Mutating a minibinder against an ArnR1-like winged helix protein

The target is an ArnR1-like winged helix-turn-helix domain-containing protein from Candidatus Methanosuratincola.

Target sequence: MGKTKRALFDVFSSILEVADKKGGVNKTAIVYNANLNFLRAEEHIRLLVDHGLLCTFGDGTKYCTTEKGREFIQRYRSLLQLISKNNAMKD

Starting binder: MTKKEWLKKFAKEAEKSDPHAAEVAREALKNLDNPKIAKAVDEFMEVGGEGFIEMLKKVAKLEEEQ

Modelled complex:
């Protein structure tokens, strides 16, 4: 049995789900719930903020998932479901 | 800019960090004649765009297996 690494979209969805809370969350909550080390979480968070999927407020101490971030995850999951159904639909 | 070009880039850049997502993109390429799949790709590409392809490149560069 091999060791599995968390898939990138699993990591992104974990971050965006954790941060989808009124008032936002701090970086520590993201690190813990996304099962990342602090430096990896900071880099992923920065990328998500740069692309508008996550927002920061206060002095950058809080993070909140944007509507675009919710749509990003939803549209990815919708595509996954359609592909799974399409492959399950045998002639 | 086309969904075919975007999906090819997505699959290429996601291979290391999320091989399952790369495979999903390749299956979508094969099934773009299905209007539900084509629409879902358009909607995902519109939110992600070319910036998301760059995000995948940067994540692959910083990711080391633990």
């Amino acid at each position: 049995m091999g060791k599995t690494k968390r898939a990138l979209f699993d990591v992104f969805s974990s971050i965006l789900e954790v941060a989808d809370k009124k008032g936002g969350v701090n970086k520590t909550a993201i690190v813990y719930n996304a099962n990342l080390n602090f430096l990896r979480a900071e880099e992923h968070i920065r990328l998500l903020v740069d692309h508008g999927l996550l927002c920061t407020f206060g002095d950058g101490t809080k993070y909140c998932t944007t509507e675009k971030g919710r749509e990003f995850i939803q549209r990815y999951r919708s595509l996954l479901q359609l592909i799974s159904k399409n492959n399950a639909m045998k002639d | 800019m086309t969904k075919k070009e975007w999906l090819k880039k997505f699959a290429k850049e996601a291979e290391k960090s999320d091989p399952h997502a790369a495979e999903v993109a390749r299956e979508a390429l094969k099934n773009l004649d299905n209007p539900k799949i084509a629409k879902a790709v358009d909607e995902f590409m519109e939110v992600g765009g070319e910036g998301f392809i760059e995000m995948l490149k940067k994540v692959a560069k910083l990711e080391e297996e633990q």

Every structure and outcome here comes from computation, not from an assay.

The first trial makes I37A, F44L and L62E in the starting binder. I37 rests on target I83 and N86, F44 on target F9, F72, R75 and Y76, and L62 on target E43. The variant is predicted to bind far more loosely and is discarded. A37 only grazes the target, L44 misses target F9, and E62 pairs with target R46 but sits near target E43. Lost packing at 37 and charge repulsion at 62 are plausible causes.

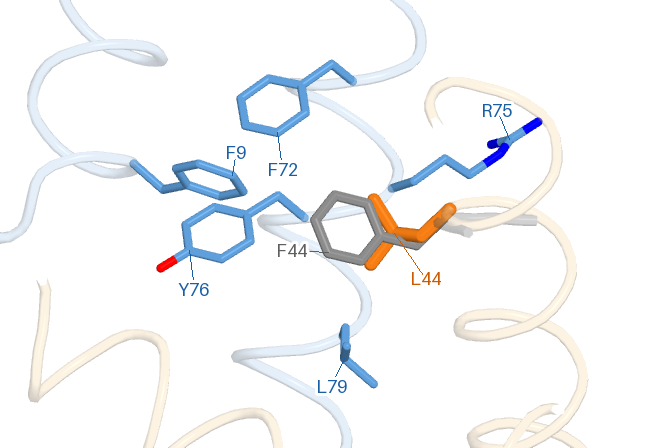
F44L beside target F9, F72, R75 and Y76, with the old side chain gray, the new one orange and target residues blue. Only one of the repeated predictions is pictured each time, with dashes for its possible hydrogen bonds; the description keeps to bonds found in a majority of the models.

Next come D18M, F52Y and E65Q. Loop residue D18 hydrogen-bonds to the backbone of target L8 and F9, F52 meets target F9, F12 and F72, and E65 has no steady partner. If these mutations go ahead, the current lead is expected to remain the better binder. Methionine touches target D10 and F12 but cannot replace aspartate's hydrogen bonds, and Y52 keeps only target F72. Either loss may matter.

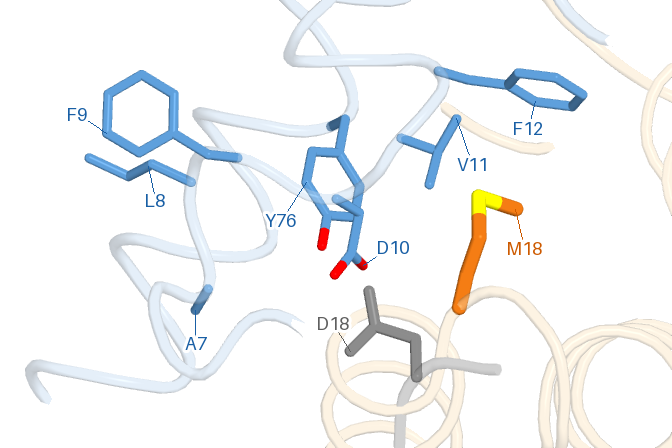
D18M near target A7, L8, F9, D10 and F12.

The third trial combines H20Q, L62M and E64A. H20 touches target L80, L62 touches target E43, and E64 makes no lasting contact. Computationally, the variant binds comparably to the current lead, which stays. Q20 skims the target and M62 preserves leucine's contact, suggesting tolerance at both positions.

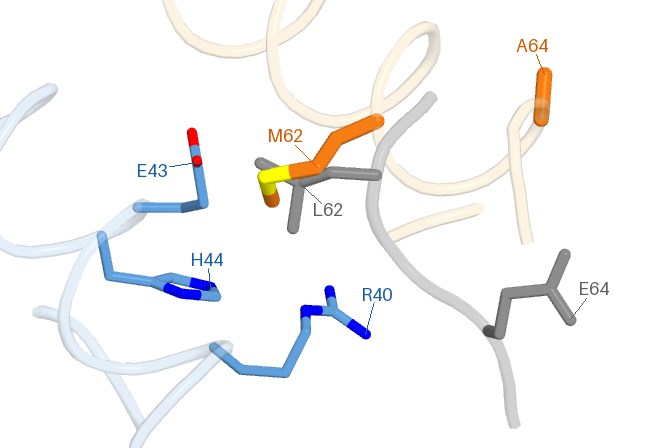
L62M and E64A with target R40, E43 and H44.

K58L, L62W and E63Y alter the fourth helix, where K58 lies on target L47, L62 on target E43, and E63 forms a salt bridge with target K5. The variant seems, in the model, to bind about as strongly as the current lead and is not adopted. W62 adds target H44 and L47, and Y63 hydrogen-bonds to target K5 and R6, perhaps offsetting the lost salt bridge and lighter contact at 58.

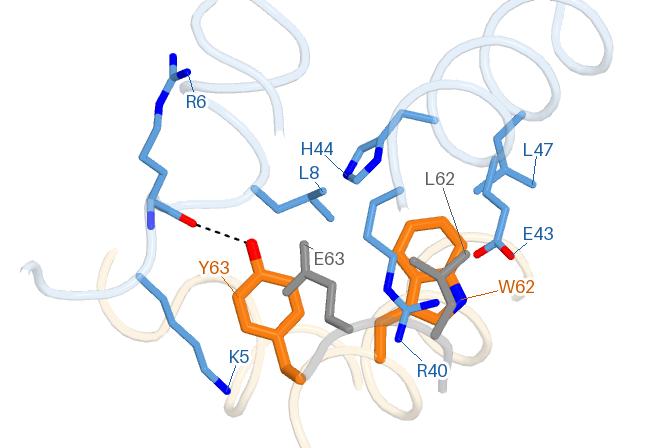
E63Y and L62W with target K5, R6, E43, H44 and L47.

A28F, G48F and V59I enlarge three residues. A28 brushes target L79 and I83, G48 brushes target F72, and V59 contacts target L8. The predicted result is a large loss of binding. All three make more contact, but binder A21 and V24 lose target Y76 and L79, respectively. The added bulk may prop the second helix away.

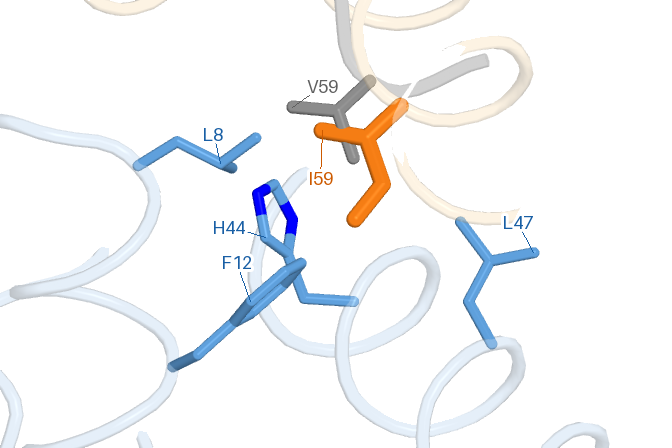
V59I among target L8, F12, H44 and L47.

The sixth trial brings A28V, N31G and E63L. A28 lies near target L79 and I83, N31 hydrogen-bonds to target N86, and E63 pairs with target K5. The computed effect on binding is unfavorable. V28 makes fuller contact, but G31 and L63 disengage, and binder S17 loses its backbone bond to target L8. The extra packing apparently cannot repay these polar losses.

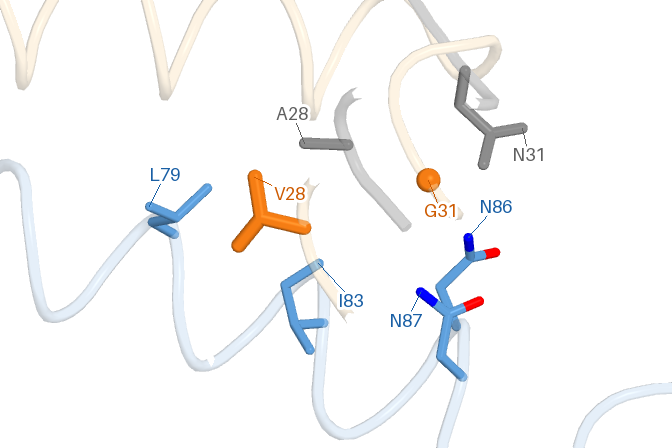
A28V and N31G with target L79, I83 and N86.

F10M, F44L and F52L replace three phenylalanines that all touch target F9. Modelled binding is on par with the current lead, which is retained. M10 only brushes that ring, L44 keeps target F72, R75 and Y76, and L52 keeps target F9 and F72. This aromatic patch appears to accept nonaromatic hydrophobic partners.

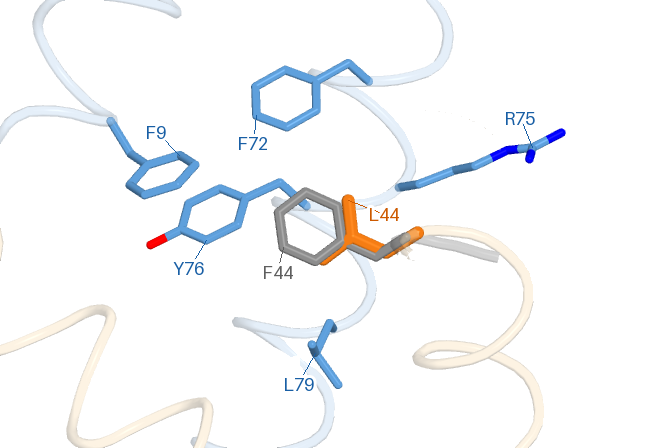
F44L with target F9, F72, R75 and Y76.

K36E, V41A and F44L fall in the third helix, where K36 touches target L82, V41 touches target L79, and F44 occupies the aromatic patch. With these mutations, the current lead is predicted to be outperformed, and all three carry forward. E36 keeps its partner, while A41 and L44 make less contact. Binder A28 now settles on target L79, and binder E43 gains a salt bridge to target R75. Smaller side chains may let the helices seat better, though no mutation can be credited alone.

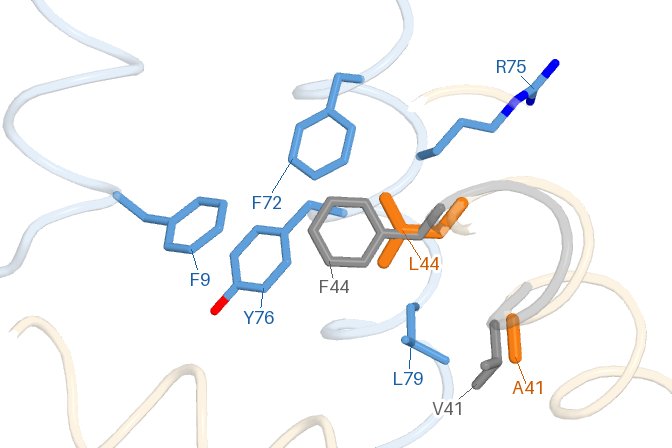
F44L and V41A with target F72, R75, Y76 and L79.

The ninth trial makes A21V, A28F and L44T. A21 contacts target F9 and Y76, A28 target L79, and L44 target F72, R75 and Y76. Computationally, binding compares very unfavorably with the current lead. No reliable arrangement emerges, so contacts cannot explain the result. Crowding at 21 and 28 and a small polar residue at 44 are possibilities.

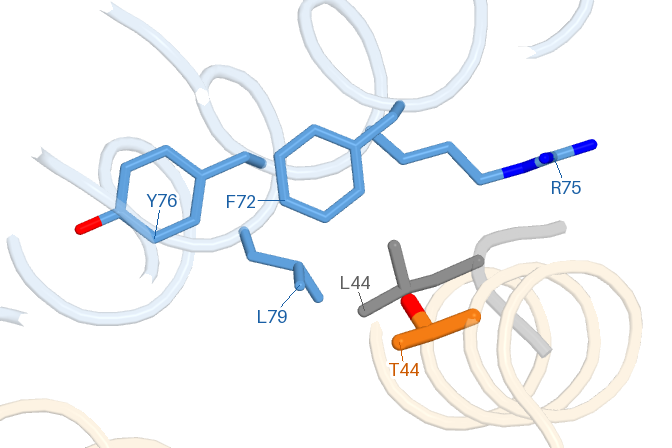
L44T with target F72, R75, Y76 and L79.

H20F, A21I and F52W add hydrophobic bulk. H20 meets target L80, A21 target F9 and Y76, and F52 target F9, F12, L53 and F72. The prediction suggests weaker binding than the current lead. F20 and I21 keep the same partners, but W52 and binder F10 lose target F9, and binder S17 loses its backbone bond. The larger residues may displace the first helix.

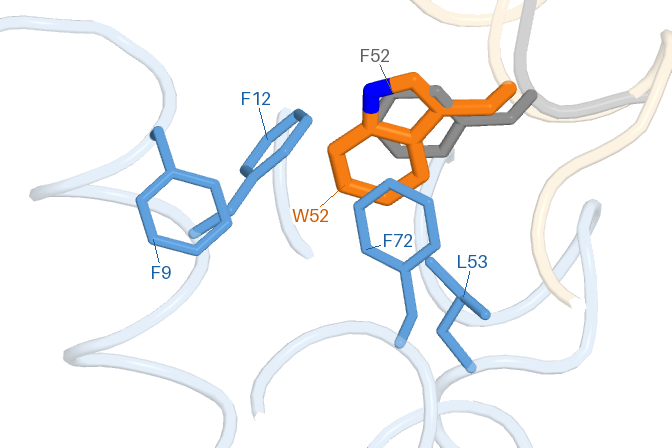
F52W among target F9, F12, L53 and F72.

F10L, H20K and G48I follow. F10 lies against target F9 and Y76, H20 against target L80, and G48 scarcely reaches target F72. The predicted result is a gain in binding, and this variant becomes the current lead. I48 nestles against target L53 and F72, and binder E54 gains a hydrogen bond to target H51, while L10 and K20 lose contact. Filling the space beside glycine is a likely benefit, although it is not tested alone.

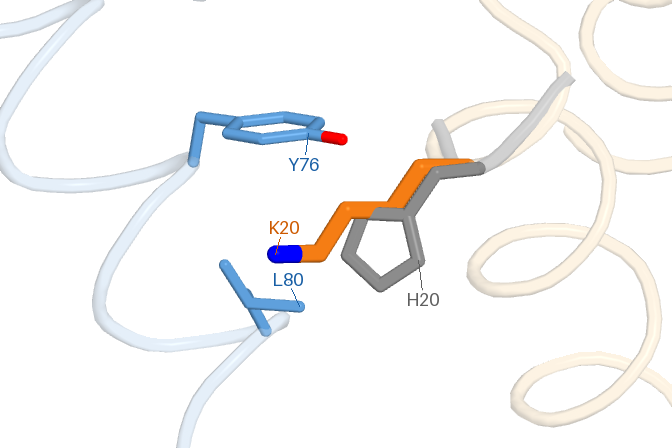
H20K near target Y76 and L80.

The twelfth trial makes K20E, L44Y and I48G. K20 skims target Y76 and L80, L44 sits on target F72, R75 and Y76, and I48 on target L53 and F72. The modelled effect on binding is unfavorable. Y44 adds target L79, but G48 gives up isoleucine's packing, consistent with a need for a side chain there.

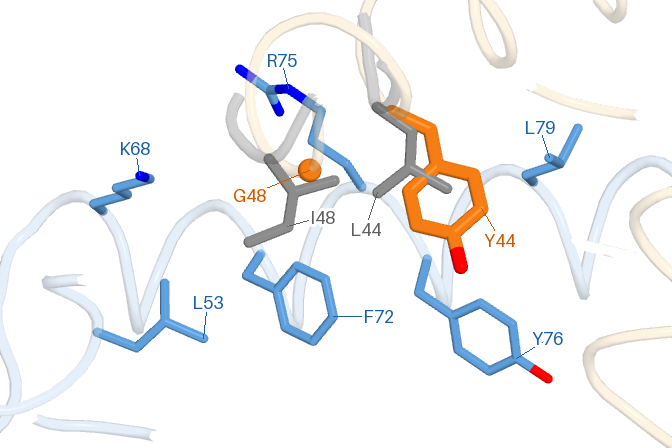
L44Y and I48G with target L53, F72, R75, Y76 and L79.

A21P, L62E and E63N change residues that contact target Y76, E43 and K5, respectively. The variant is expected to bind far more loosely than the current lead. P21 shifts to target F9, E62 lies against like-charged target E43, and N63 trades the salt bridge for a hydrogen bond to target R40. Repulsion is again suspect, and proline may disturb its helix.

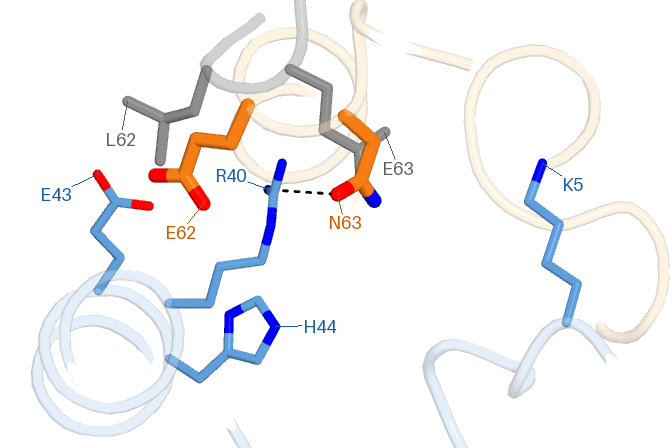
L62E and E63N with target K5, R40 and E43.

Next are A21L, L44R and K58Y. A21 touches target Y76, L44 the aromatic patch and target R75, and K58 target L47. If these go ahead, the current lead is predicted to be much the better binder. The variant cannot be placed with confidence, leaving no contacts to interpret. Arginine may suit neither the rings nor target R75, and L21 may be too large.

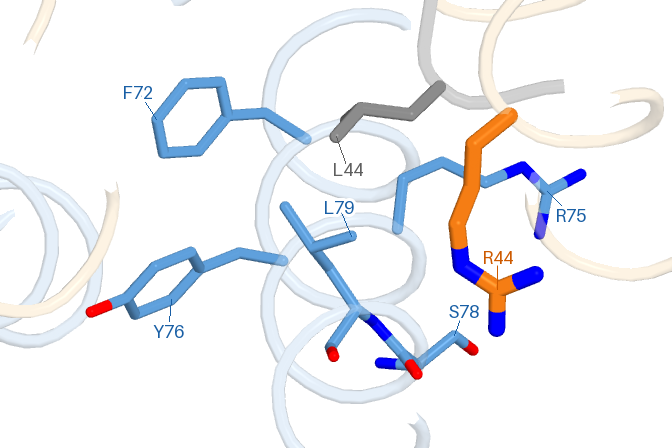
L44R with target F72, R75, Y76 and L79.

The fifteenth trial combines E36A, I37V and E54K. E36 touches target L82, I37 target I83 and N86, and E54 hydrogen-bonds to target H51. Computationally, the variant binds far less well than the current lead. A36 keeps its contact, but V37 only grazes the surface and K54 loses the hydrogen bond. As in the first trial, shortening residue 37 may be costly.

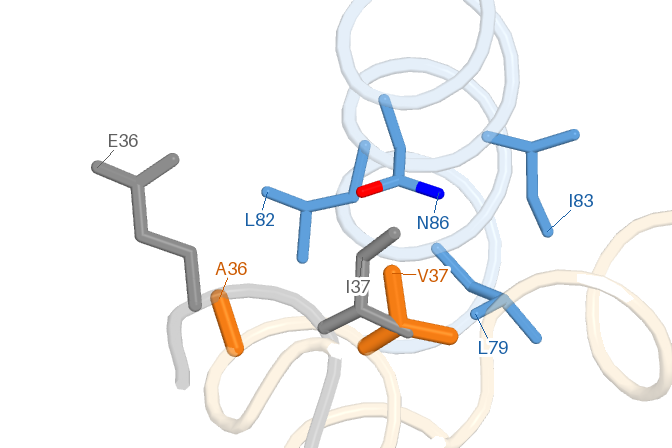
I37V and E36A with target L79, L82, I83 and N86.

Another trial makes E27D, L44A and L56I. E27 rests on target I83, L44 on target F72, R75 and Y76, and L56 on target L8. The modelled variant seems to bind much less strongly than the current lead. D27 and I56 keep their partners, whereas A44 loses both rings, so a gap over the aromatic patch is the likeliest cause.

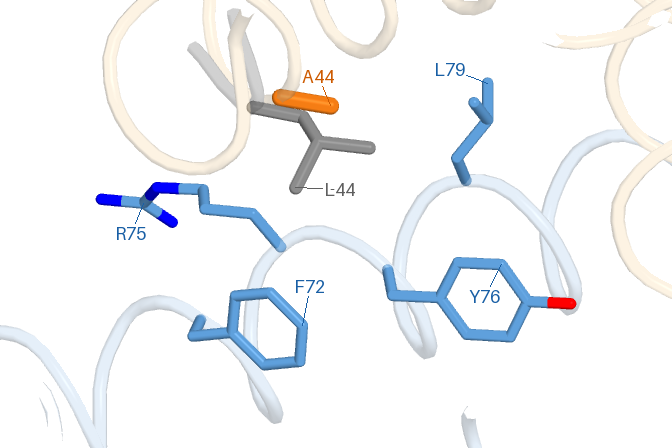
L44A with target F72, R75, Y76 and L79.

A28M, N34D and V47R come next. A28 lightly touches target L79 and I83, N34 brushes target N86, and V47 lies on target E71 and F72. The predicted result is a large loss of binding, with no dependable complex to explain it. Bulk at 28 or a positive charge near target R75 could contribute.

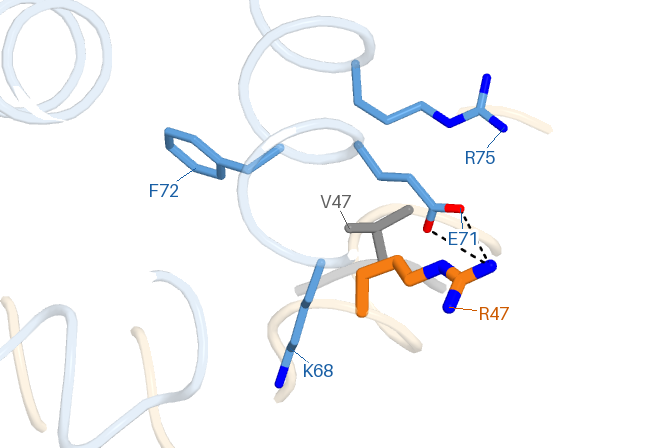
V47R with target K68, E71, F72 and R75.

The best design comes from the eleventh trial and carries F10L, H20K, K36E, V41A, F44L and G48I. Its interface is modelled with confidence, and it is predicted to bind far better than the starting binder.

Final binder: MTKKEWLKKLAKEAEKSDPKAAEVAREALKNLDNPEIAKAADELMEVIGEGFIEMLKKVAKLEEEQ

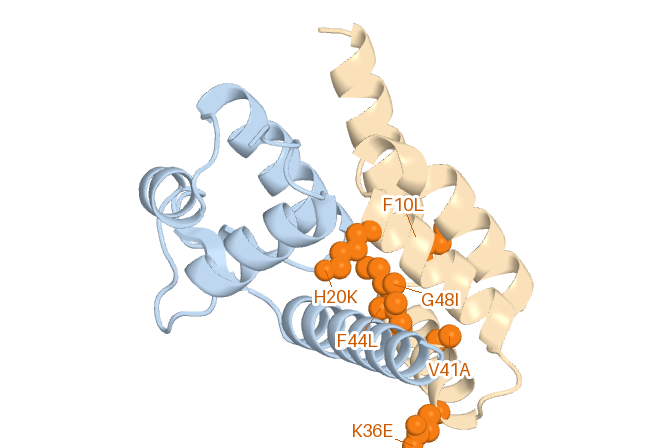
The final complex, with the target pale blue, the binder pale orange and side chains that differ from the start as orange spheres.

Because mutations arrive in groups, preferences at single positions remain inferences. The predictions favor a hydrophobic center of binder L44, V47, I48 and F52 over target F12, L53, F72 and Y76, with medium-sized aliphatic side chains at 44 and 48. They also favor isoleucine at 37, long enough to reach target I83 and N86. Around these, the best design keeps polar links from binder S17 and D18 to the target backbone around L8, from N31 to target N86, from E43 to target R75 and from E54 to target H51. The predictions disfavor anything larger than alanine at binder positions 21 and 28, shorter residues at 37, small or polar residues at 44, and glutamate at 62 facing target E43.